# Fitting a two-helix minibinder to an SRPBCC protein

The binder covers a surface where helices, strands and loops of the target meet, mixing nonpolar and polar side chains. The target is an SRPBCC domain-containing protein from Microbacteriaceae, and the binder has 63 residues. Every structure and outcome here is a prediction, with no measurement behind it.

Target sequence: MRLTFSASRTLPASAERVWQLLTEPEQFAVWFGTDQVAVPLDELEMDVRPGGKMRATMRLPGGGEIRWRGVYVEVRAPEFLSMGLSDQPDDDLGVPIEFSLDTVVGGTRLTIVQDRGGFSDEQVERTIAGYGSFLETMDRMLASG

Starting binder: DEEEEEKEFKEKYDKWEKRMMKILAKAMENFKKKNGGGDEEANRAFFKILMKLYDIFLALGPR

Co-folded model of the target and the binder:
Amino acid sequence: MRLTFSASRTLPASAERVWQLLTEPEQFAVWFGTDQVAVPLDELEMDVRPGGKMRATMRLPGGGEIRWRGVYVEVRAPEFLSMGLSDQPDDDLGVPIEFSLDTVVGGTRLTIVQDRGGFSDEQVERTIAGYGSFLETMDRMLASG
Amino acid sequence: DEEEEEKEFKEKYDKWEKRMMKILAKAMENFKKKNGGGDEEANRAFFKILMKLYDIFLALGPR
Repeated sequence: MRLTFSASRTLPASAERVWQLLTEPEQFAVWFGTDQVAVPLDELEMDVRPGGKMRATMRLPGGGEIRWRGVYVEVRAPEFLSMGLSDQPDDDLGVPIEFSLDTVVGGTRLTIVQDRGGFSDEQVERTIAGYGSFLETMDRMLASG
Repeated sequence: DEEEEEKEFKEKYDKWEKRMMKILAKAMENFKKKNGGGDEEANRAFFKILMKLYDIFLALGPR
């Protein structure tokens, strides 16, 4: 069994609503950019099905771009989504990132699980903080409607 | 070989980190050009944004 780590947050919405954040391009683009990076919709493609392709462009303040590509691996609406992701065109996508949605009192607990690989404890901590930024943005989106 | 696997991962991560840091450094340089370079408060605020972006990039980086 592989060693993993995770970040989670209880979001004030149904699992179906949180699923829309993960799978609808107009909503995905907002949290994937965390309000700080433009994710233009005309460069965003999300074929959310097993084997479906994903691509997104991040345009940084001050200039520069990162072009992401991914493949959805498992899609079980509205409970589970996994995908491989990389910024390199010919890269091995690695162990997929996993998104789990659990209905709980107060809303939906979204858990993001990643393979640890060769990460140090410091790298794990920083990665969790990065996922925390995504989760915080999702929370703000849901609070504002 | 465990030692070989650790070396390969470190090389992959270092390469990715250099790539991300180059992107962030360019963004900082362009921001400074735009604001004349002398506004310390604005520079600190933008630097905080870049550090948050670094954490996000690491979350999406090699695994």

Each round alters the best design so far, called the parent. Substituted positions always belong to the binder, and the partners they touch to the target.

## The aromatic pocket and its surroundings

What happens on changing phenylalanine 9 to methionine and leucine 60 to isoleucine? Phe9 rests on the target's Gly118 and Phe119, while the binder's Leu60 sits in a pocket of Phe32, Trp68, Leu85 and Phe134. The modelled interface deteriorates, and the binder cannot be placed reliably. Isoleucine branches nearer the backbone and may fit the pocket poorly, though either substitution could be responsible.

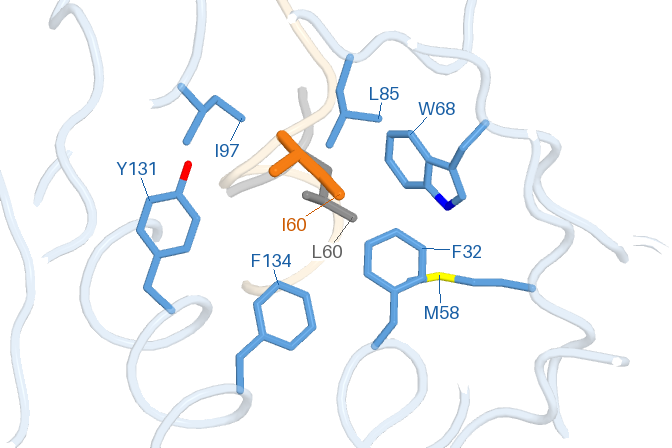
Leucine 60 to isoleucine near target Phe32, Trp68, Leu85 and Phe134, with the old side chain gray, the new orange and the target's residues blue. Here and below, any dashes link polar atoms that lie close in one sampled model; the description keeps to bonds found in a majority of the models.

What about tyrosine 13 to leucine, aspartate 55 to asparagine and glycine 61 to alanine? Tyr13 touches the target's Gln123, Asp55 forms a salt bridge with Arg126, and Gly61 has no steady partner. The modelled interface improves, and this becomes the parent. Leu13 lies against Phe119, Asn55 stays against Arg126, and Ala61 brushes Gln114 and Phe119. The binder's Leu58 also reaches Phe119, while its Glu17 and Arg63 gain hydrogen bonds. Better burial of Phe119 may be the shared benefit.

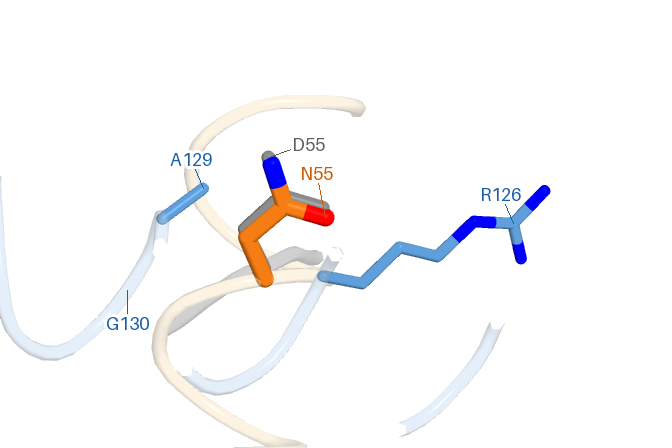
Aspartate 55 to asparagine beside target Arg126, Ala129 and Gly130.

How does the design respond to glutamate 17 to glycine, asparagine 30 to histidine, leucine 58 to valine and leucine 60 to methionine? Glu17 hydrogen-bonds to the target's Gln123 and Asn30 to its Gly62 backbone; Leu58 touches Phe119 and Arg126, and Leu60 fills the pocket. The modelled interface deteriorates, leaving no dependable pose. Lost hydrogen bonds, altered packing or a helix loosened by glycine could each contribute.

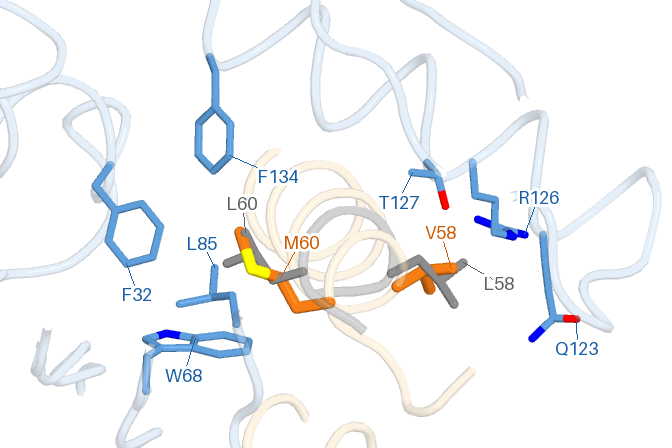
Leucine 60 to methionine and leucine 58 to valine, with target Trp68, Arg126 and Phe134.

## The loops and the charged rim

Does leucine 53 to isoleucine matter on its own? Leu53 contacts the target's Val37 and Pro61. The modelled interface improves, and the substitution is kept. Ile53 retains both partners and adds the target's Gln36 and Leu60, suggesting that its shape nests better between these two loops.

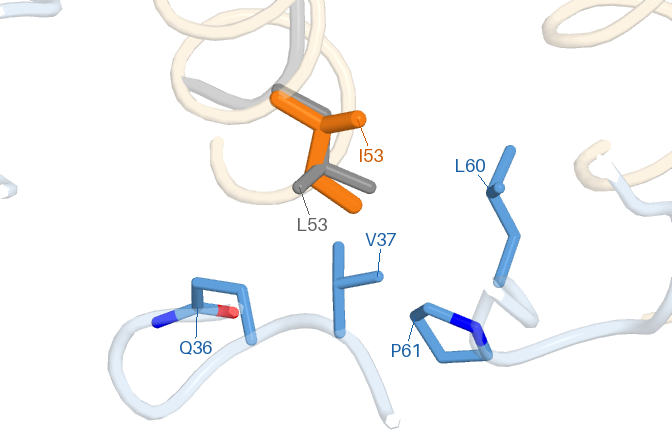
Leucine 53 to isoleucine among target Gln36, Val37, Leu60 and Pro61.

What follows from phenylalanine 9 to arginine, lysine 12 to arginine, methionine 20 to lysine and methionine 51 to aspartate? Phe9 covers the target's Gly117 to Phe119, Lys12 hydrogen-bonds to the Asp92 backbone, Met20 touches Ile66, and Met51 lacks a steady contact. The modelled interface improves, and all four carry forward. Arg12 has no lasting partner, but salt bridges join Arg9 to the target's Asp115, Lys20 to Asp87 and Asp51 to Arg126. Matching charges probably helps, although no single pair can take the credit.

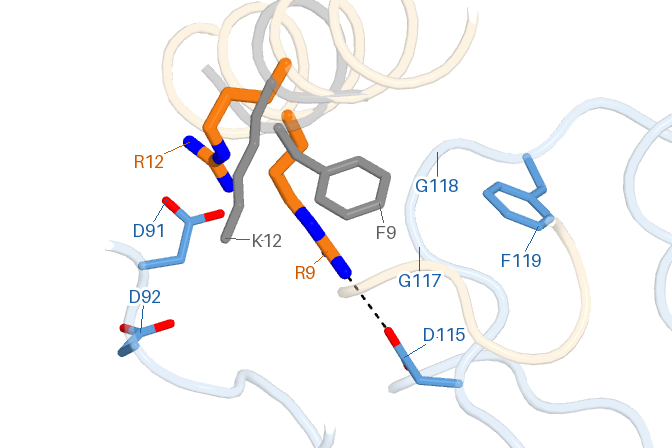
Phenylalanine 9 to arginine and lysine 12 to arginine near target Asp92, Asp115 and Phe119.

What comes of arginine 9 to phenylalanine, glutamate 17 to valine, lysine 20 to isoleucine and isoleucine 23 to lysine? Arg9 pairs with the target's Asp115, Glu17 with Gln123 and Lys20 with Asp87, while Ile23 grazes the region around Ile66. The modelled interface holds about level, and the parent stays. Phe9 again covers Gly117 to Phe119, and Lys23 touches Ile66 and hydrogen-bonds to the Glu65 backbone, perhaps offsetting the lost polar pairs.

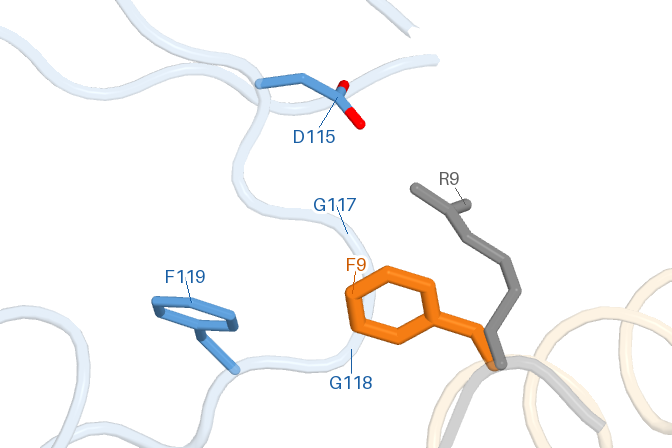
Arginine 9 to phenylalanine beside target Asp115, Gly117, Gly118 and Phe119.

And glutamate 17 to methionine with asparagine 55 to aspartate? The old residues hydrogen-bond to the target's Gln123 and Arg126, respectively. The modelled interface is essentially unchanged, so neither is kept. Met17 finds no steady partner, and Asp55 forms a salt bridge with Arg126. The effects may cancel, or both may be small.

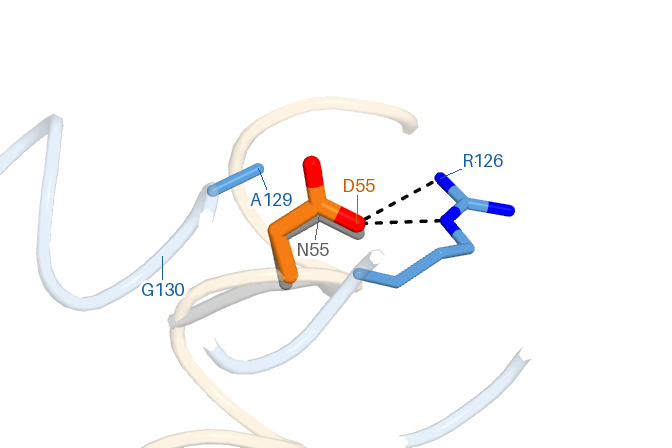
Asparagine 55 to aspartate beside target Arg126, Ala129 and Gly130.

## The nonpolar face of the second helix

What is the effect of arginine 19 to serine, isoleucine 49 to serine, isoleucine 56 to methionine and leucine 60 to tyrosine? Arg19 hydrogen-bonds to the target's Gln88, Ile49 touches Gln36, Ile56 meets Thr34 and Phe134, and Leu60 occupies the pocket. The modelled interface deteriorates sharply. Ser19 loses its partner, although Ser49 hydrogen-bonds to Gln36, Met56 spreads further and Tyr60 also reaches Ile97. Burying tyrosine's bulk and hydroxyl in an oily pocket is one plausible cost.

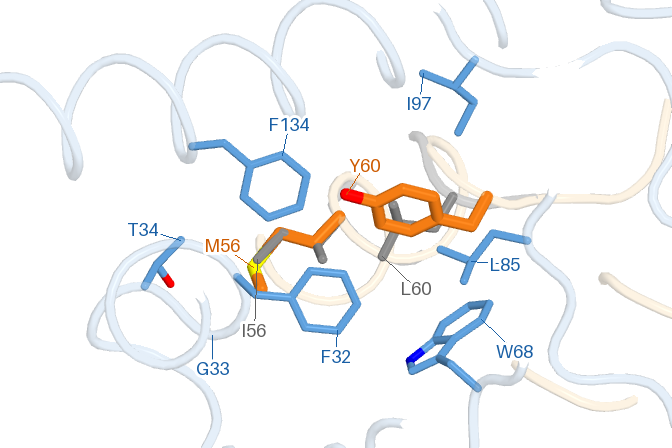
Leucine 60 to tyrosine and isoleucine 56 to methionine, with target Phe32, Thr34, Trp68 and Phe134.

Where do arginine 9 to glutamate, glutamate 17 to phenylalanine, isoleucine 56 to valine and leucine 58 to lysine lead? Arg9 pairs with the target's Asp115 and Glu17 with Gln123; Ile56 touches Thr34 and Phe134, and Leu58 touches Phe119 and Arg126. The modelled interface deteriorates greatly, with no trustworthy placement. Repulsion may contribute, since the parent's pose would put Glu9 near Asp115 and Lys58 near Arg126.

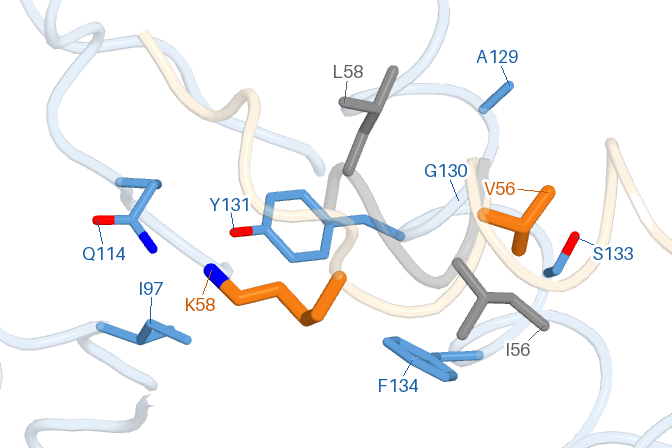
Leucine 58 to lysine and isoleucine 56 to valine, laid onto the parent's pose, with target Gly130, Tyr131 and Phe134.

What does leucine 60 to valine do alone? The leucine spans the target's Phe32, Trp68, Leu85 and Phe134. The modelled interface deteriorates severely. Val60 keeps Trp68 and Leu85 but loses both phenylalanines, so it is probably too short to fill the pocket.

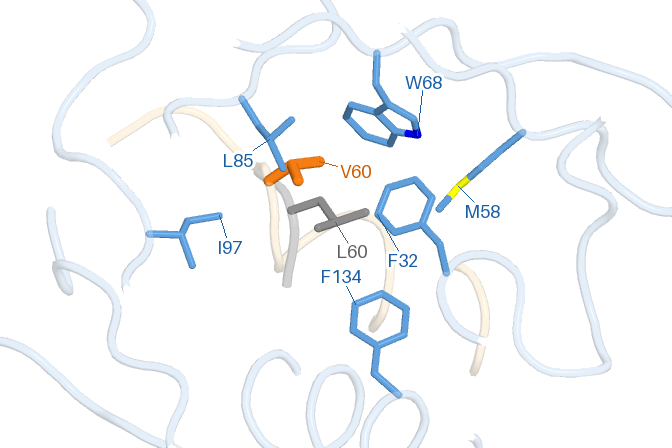
Leucine 60 to valine among target Phe32, Trp68, Leu85 and Phe134.

How do lysine 26 to threonine and phenylalanine 57 to tryptophan fare? Lys26 skims the target's Gly62, and Phe57 lies on the target's Leu60 and Ile66. The modelled interface deteriorates by a wide margin. Thr26 has no steady contact, while Trp57 trades the target's Leu60 for Trp68 and a hydrogen bond to Asp87. The binder's Lys20 loses Ile66, so the larger ring may be disturbing its neighbours.

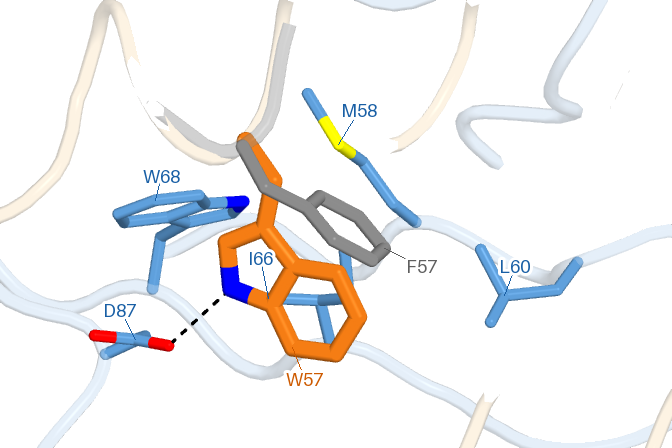
Phenylalanine 57 to tryptophan among target Leu60, Ile66, Trp68 and Asp87.

## Around the target helix bearing Arg126

What results from lysine 10 to histidine, alanine 27 to glutamine, asparagine 30 to histidine and leucine 58 to tyrosine? Lys10 grazes the target's Gly118, Ala27 and Asn30 meet Gly62, and Leu58 touches Phe119 and Arg126. The modelled interface deteriorates. Gln27 gains hydrogen bonds to the target backbone, His30 loses that bonding, and Tyr58 adds Gln123 and Thr127. The binder's Phe46 and Ile49 lose their loop contacts, suggesting that the added bulk shifts the helix.

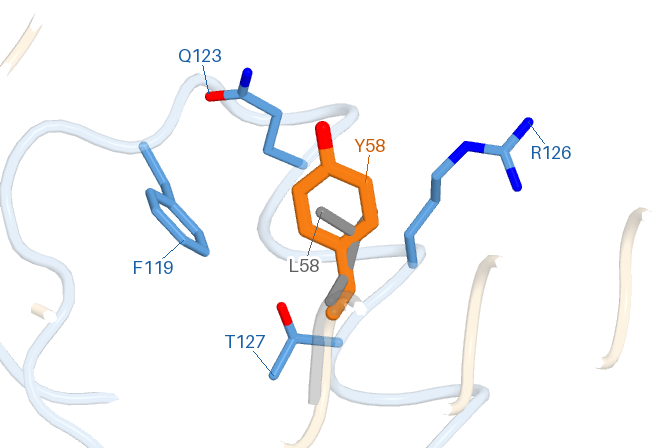
Leucine 58 to tyrosine beside target Phe119, Gln123, Arg126 and Thr127.

What about leucine 24 to phenylalanine, isoleucine 49 to methionine and asparagine 55 to glutamate? Leu24 brushes the target's Leu60, Ile49 touches Gln36, and Asn55 hydrogen-bonds to Arg126 and touches Ala129. Here the modelled interface deteriorates steeply. Phe24 settles on the target's Leu60, Met49 adds Pro61, and Glu55 forms a salt bridge with Arg126. These contacts do not explain the decline.

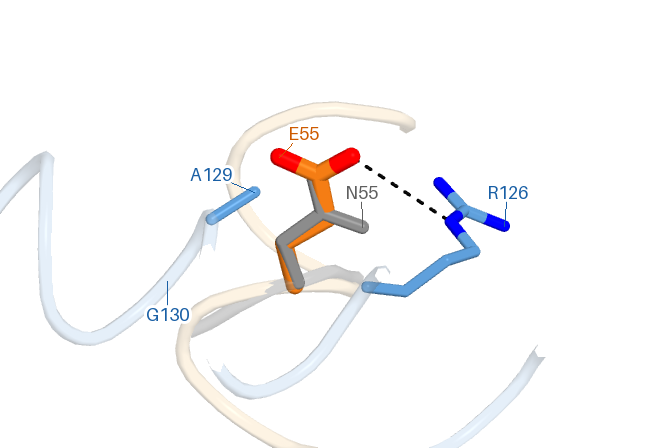
Asparagine 55 to glutamate beside target Arg126, Ala129 and Gly130.

What happens with leucine 13 to arginine, lysine 26 to alanine, isoleucine 49 to lysine and phenylalanine 57 to methionine? In order, the old residues touch the target's Phe119, Gly62 (faintly), Gln36, and Leu60 with Ile66. The modelled interface deteriorates. Arg13 hydrogen-bonds to the Gly118 backbone and Lys49 to Gln36, but Met57 keeps only Ile66. Losing the aromatic ring may outweigh the polar gains.

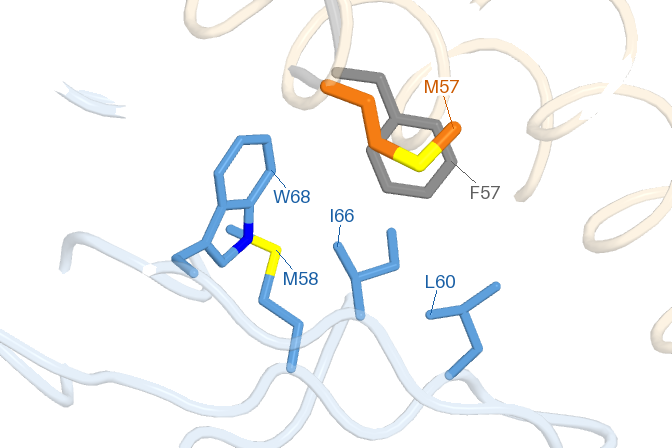
Phenylalanine 57 to methionine among target Met58, Leu60, Ile66 and Trp68.

Does leucine 58 to isoleucine matter on its own? Leu58 rests against the target's Phe119 and Arg126. The modelled interface stays much the same, and the parent is retained. Ile58 keeps both partners and adds Gln123, so this site seems to accept either shape.

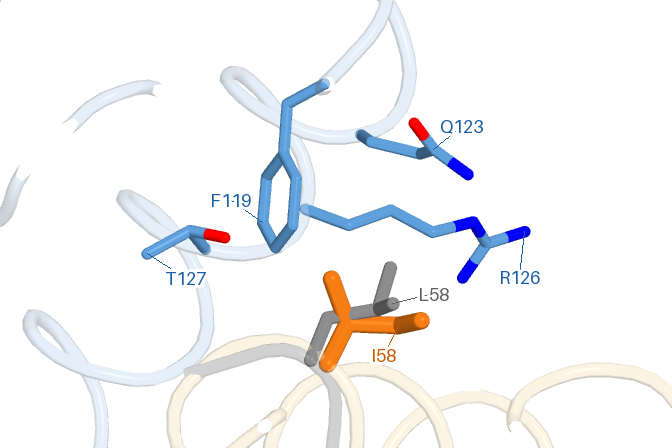
Leucine 58 to isoleucine beside target Phe119, Gln123 and Arg126.

What follows from arginine 9 to histidine, aspartate 51 to glutamine and alanine 59 to threonine? Arg9 and Asp51 form salt bridges with the target's Asp115 and Arg126, while Ala59 sits against Gly130 and Tyr131. The modelled interface deteriorates heavily. Both bridges vanish, and Thr59 reaches Thr127 and Phe134 as the binder's Leu60 loses Phe134. Crowding beside the pocket and lost charge pairing are both plausible causes.

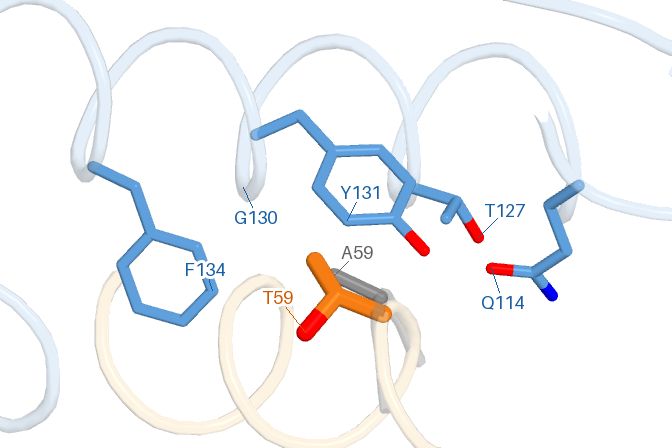
Alanine 59 to threonine near target Thr127, Gly130, Tyr131 and Phe134.

## The flanks of the site

What does alanine 27 to glycine do? Ala27 lies against the target's Gly62. The modelled interface is about as before, and alanine stays. Gly27 only grazes Gly62, suggesting that the methyl group contributes little.

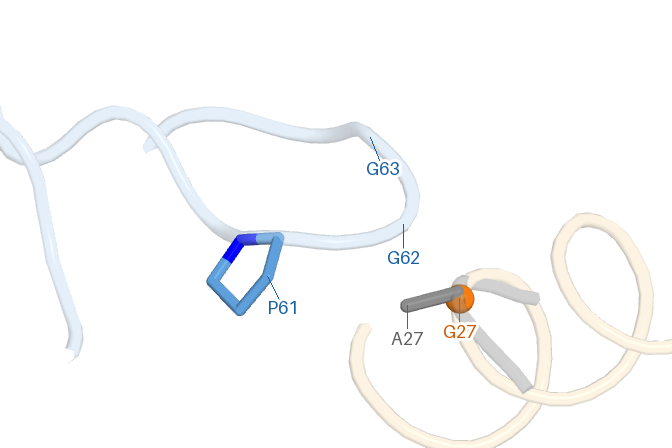
Alanine 27 to glycine beside target Pro61, Gly62 and Gly63.

How do lysine 20 to tyrosine and leucine 58 to threonine fare? Lys20 touches the target's Ile66 and pairs with Asp87, while Leu58 meets Phe119 and Arg126. The modelled interface deteriorates. Tyr20 hydrogen-bonds to Asp87, the binder's Arg19 takes over the salt bridge, and its Trp16 loses a hydrogen bond there. Thr58 keeps its partners and adds Gln123, but offers less nonpolar surface. Either that or the rearranged polar network could be the cost.

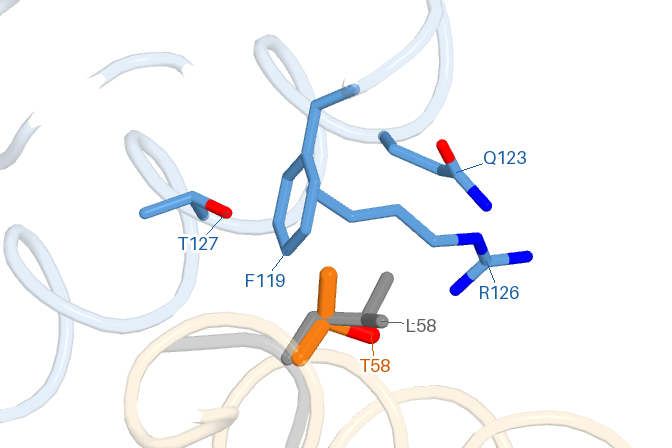
Leucine 58 to threonine beside target Phe119, Gln123 and Arg126.

What comes of glutamate 17 to alanine and isoleucine 49 to arginine? Glu17 hydrogen-bonds to the target's Gln123, and Ile49 rests on Gln36. The modelled interface improves, and both are kept. Ala17 merely brushes Gln123, while Arg49 hydrogen-bonds to the side chain and backbone of Gln36 and lies against Pro61. Arginine's reach and hydrogen-bond donors probably suit these loops, though neither substitution is tested alone.

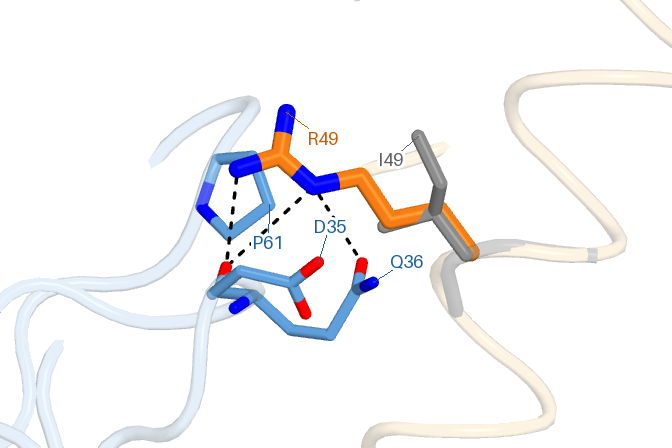
Isoleucine 49 to arginine beside target Asp35, Gln36 and Pro61.

## The whole interface

That round gives the best design overall, with a confidently modelled interface that improves greatly on the start. It carries Arg9, Arg12, Leu13, Ala17, Lys20, Arg49, Asp51, Ile53, Asn55 and Ala61.

Final binder: DEEEEEKERKERLDKWAKRKMKILAKAMENFKKKNGGGDEEANRAFFKRLDKIYNIFLALAPR

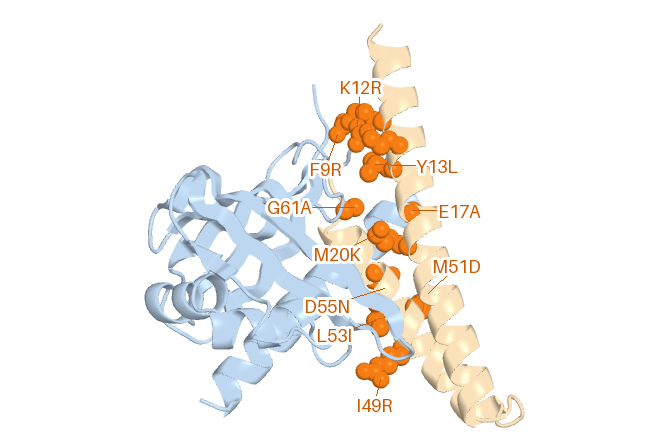
The final complex, with the target pale blue, the binder pale orange and side chains that differ from the start as orange spheres.

The predictions favor a closely fitted nonpolar face on the binder's second helix: leucine at 60 for the aromatic pocket and isoleucine at 53 between the loops, both supported by single substitutions. Grouped substitutions point to keeping Ile56, Phe57 and a small Ala59, while position 58 takes leucine or isoleucine.

Around that core, the favored combination places binder Leu13 on target Phe119 and supplies polar partners: Arg9 for the target's Asp115, Lys20 for its Asp87, Asp51 and Asn55 for its Arg126, and Arg49 for its Gln36. The predictions argue against resizing binder positions 57, 59 and 60, placing like charges together at the rim, and assuming that extra contacts alone make a better interface.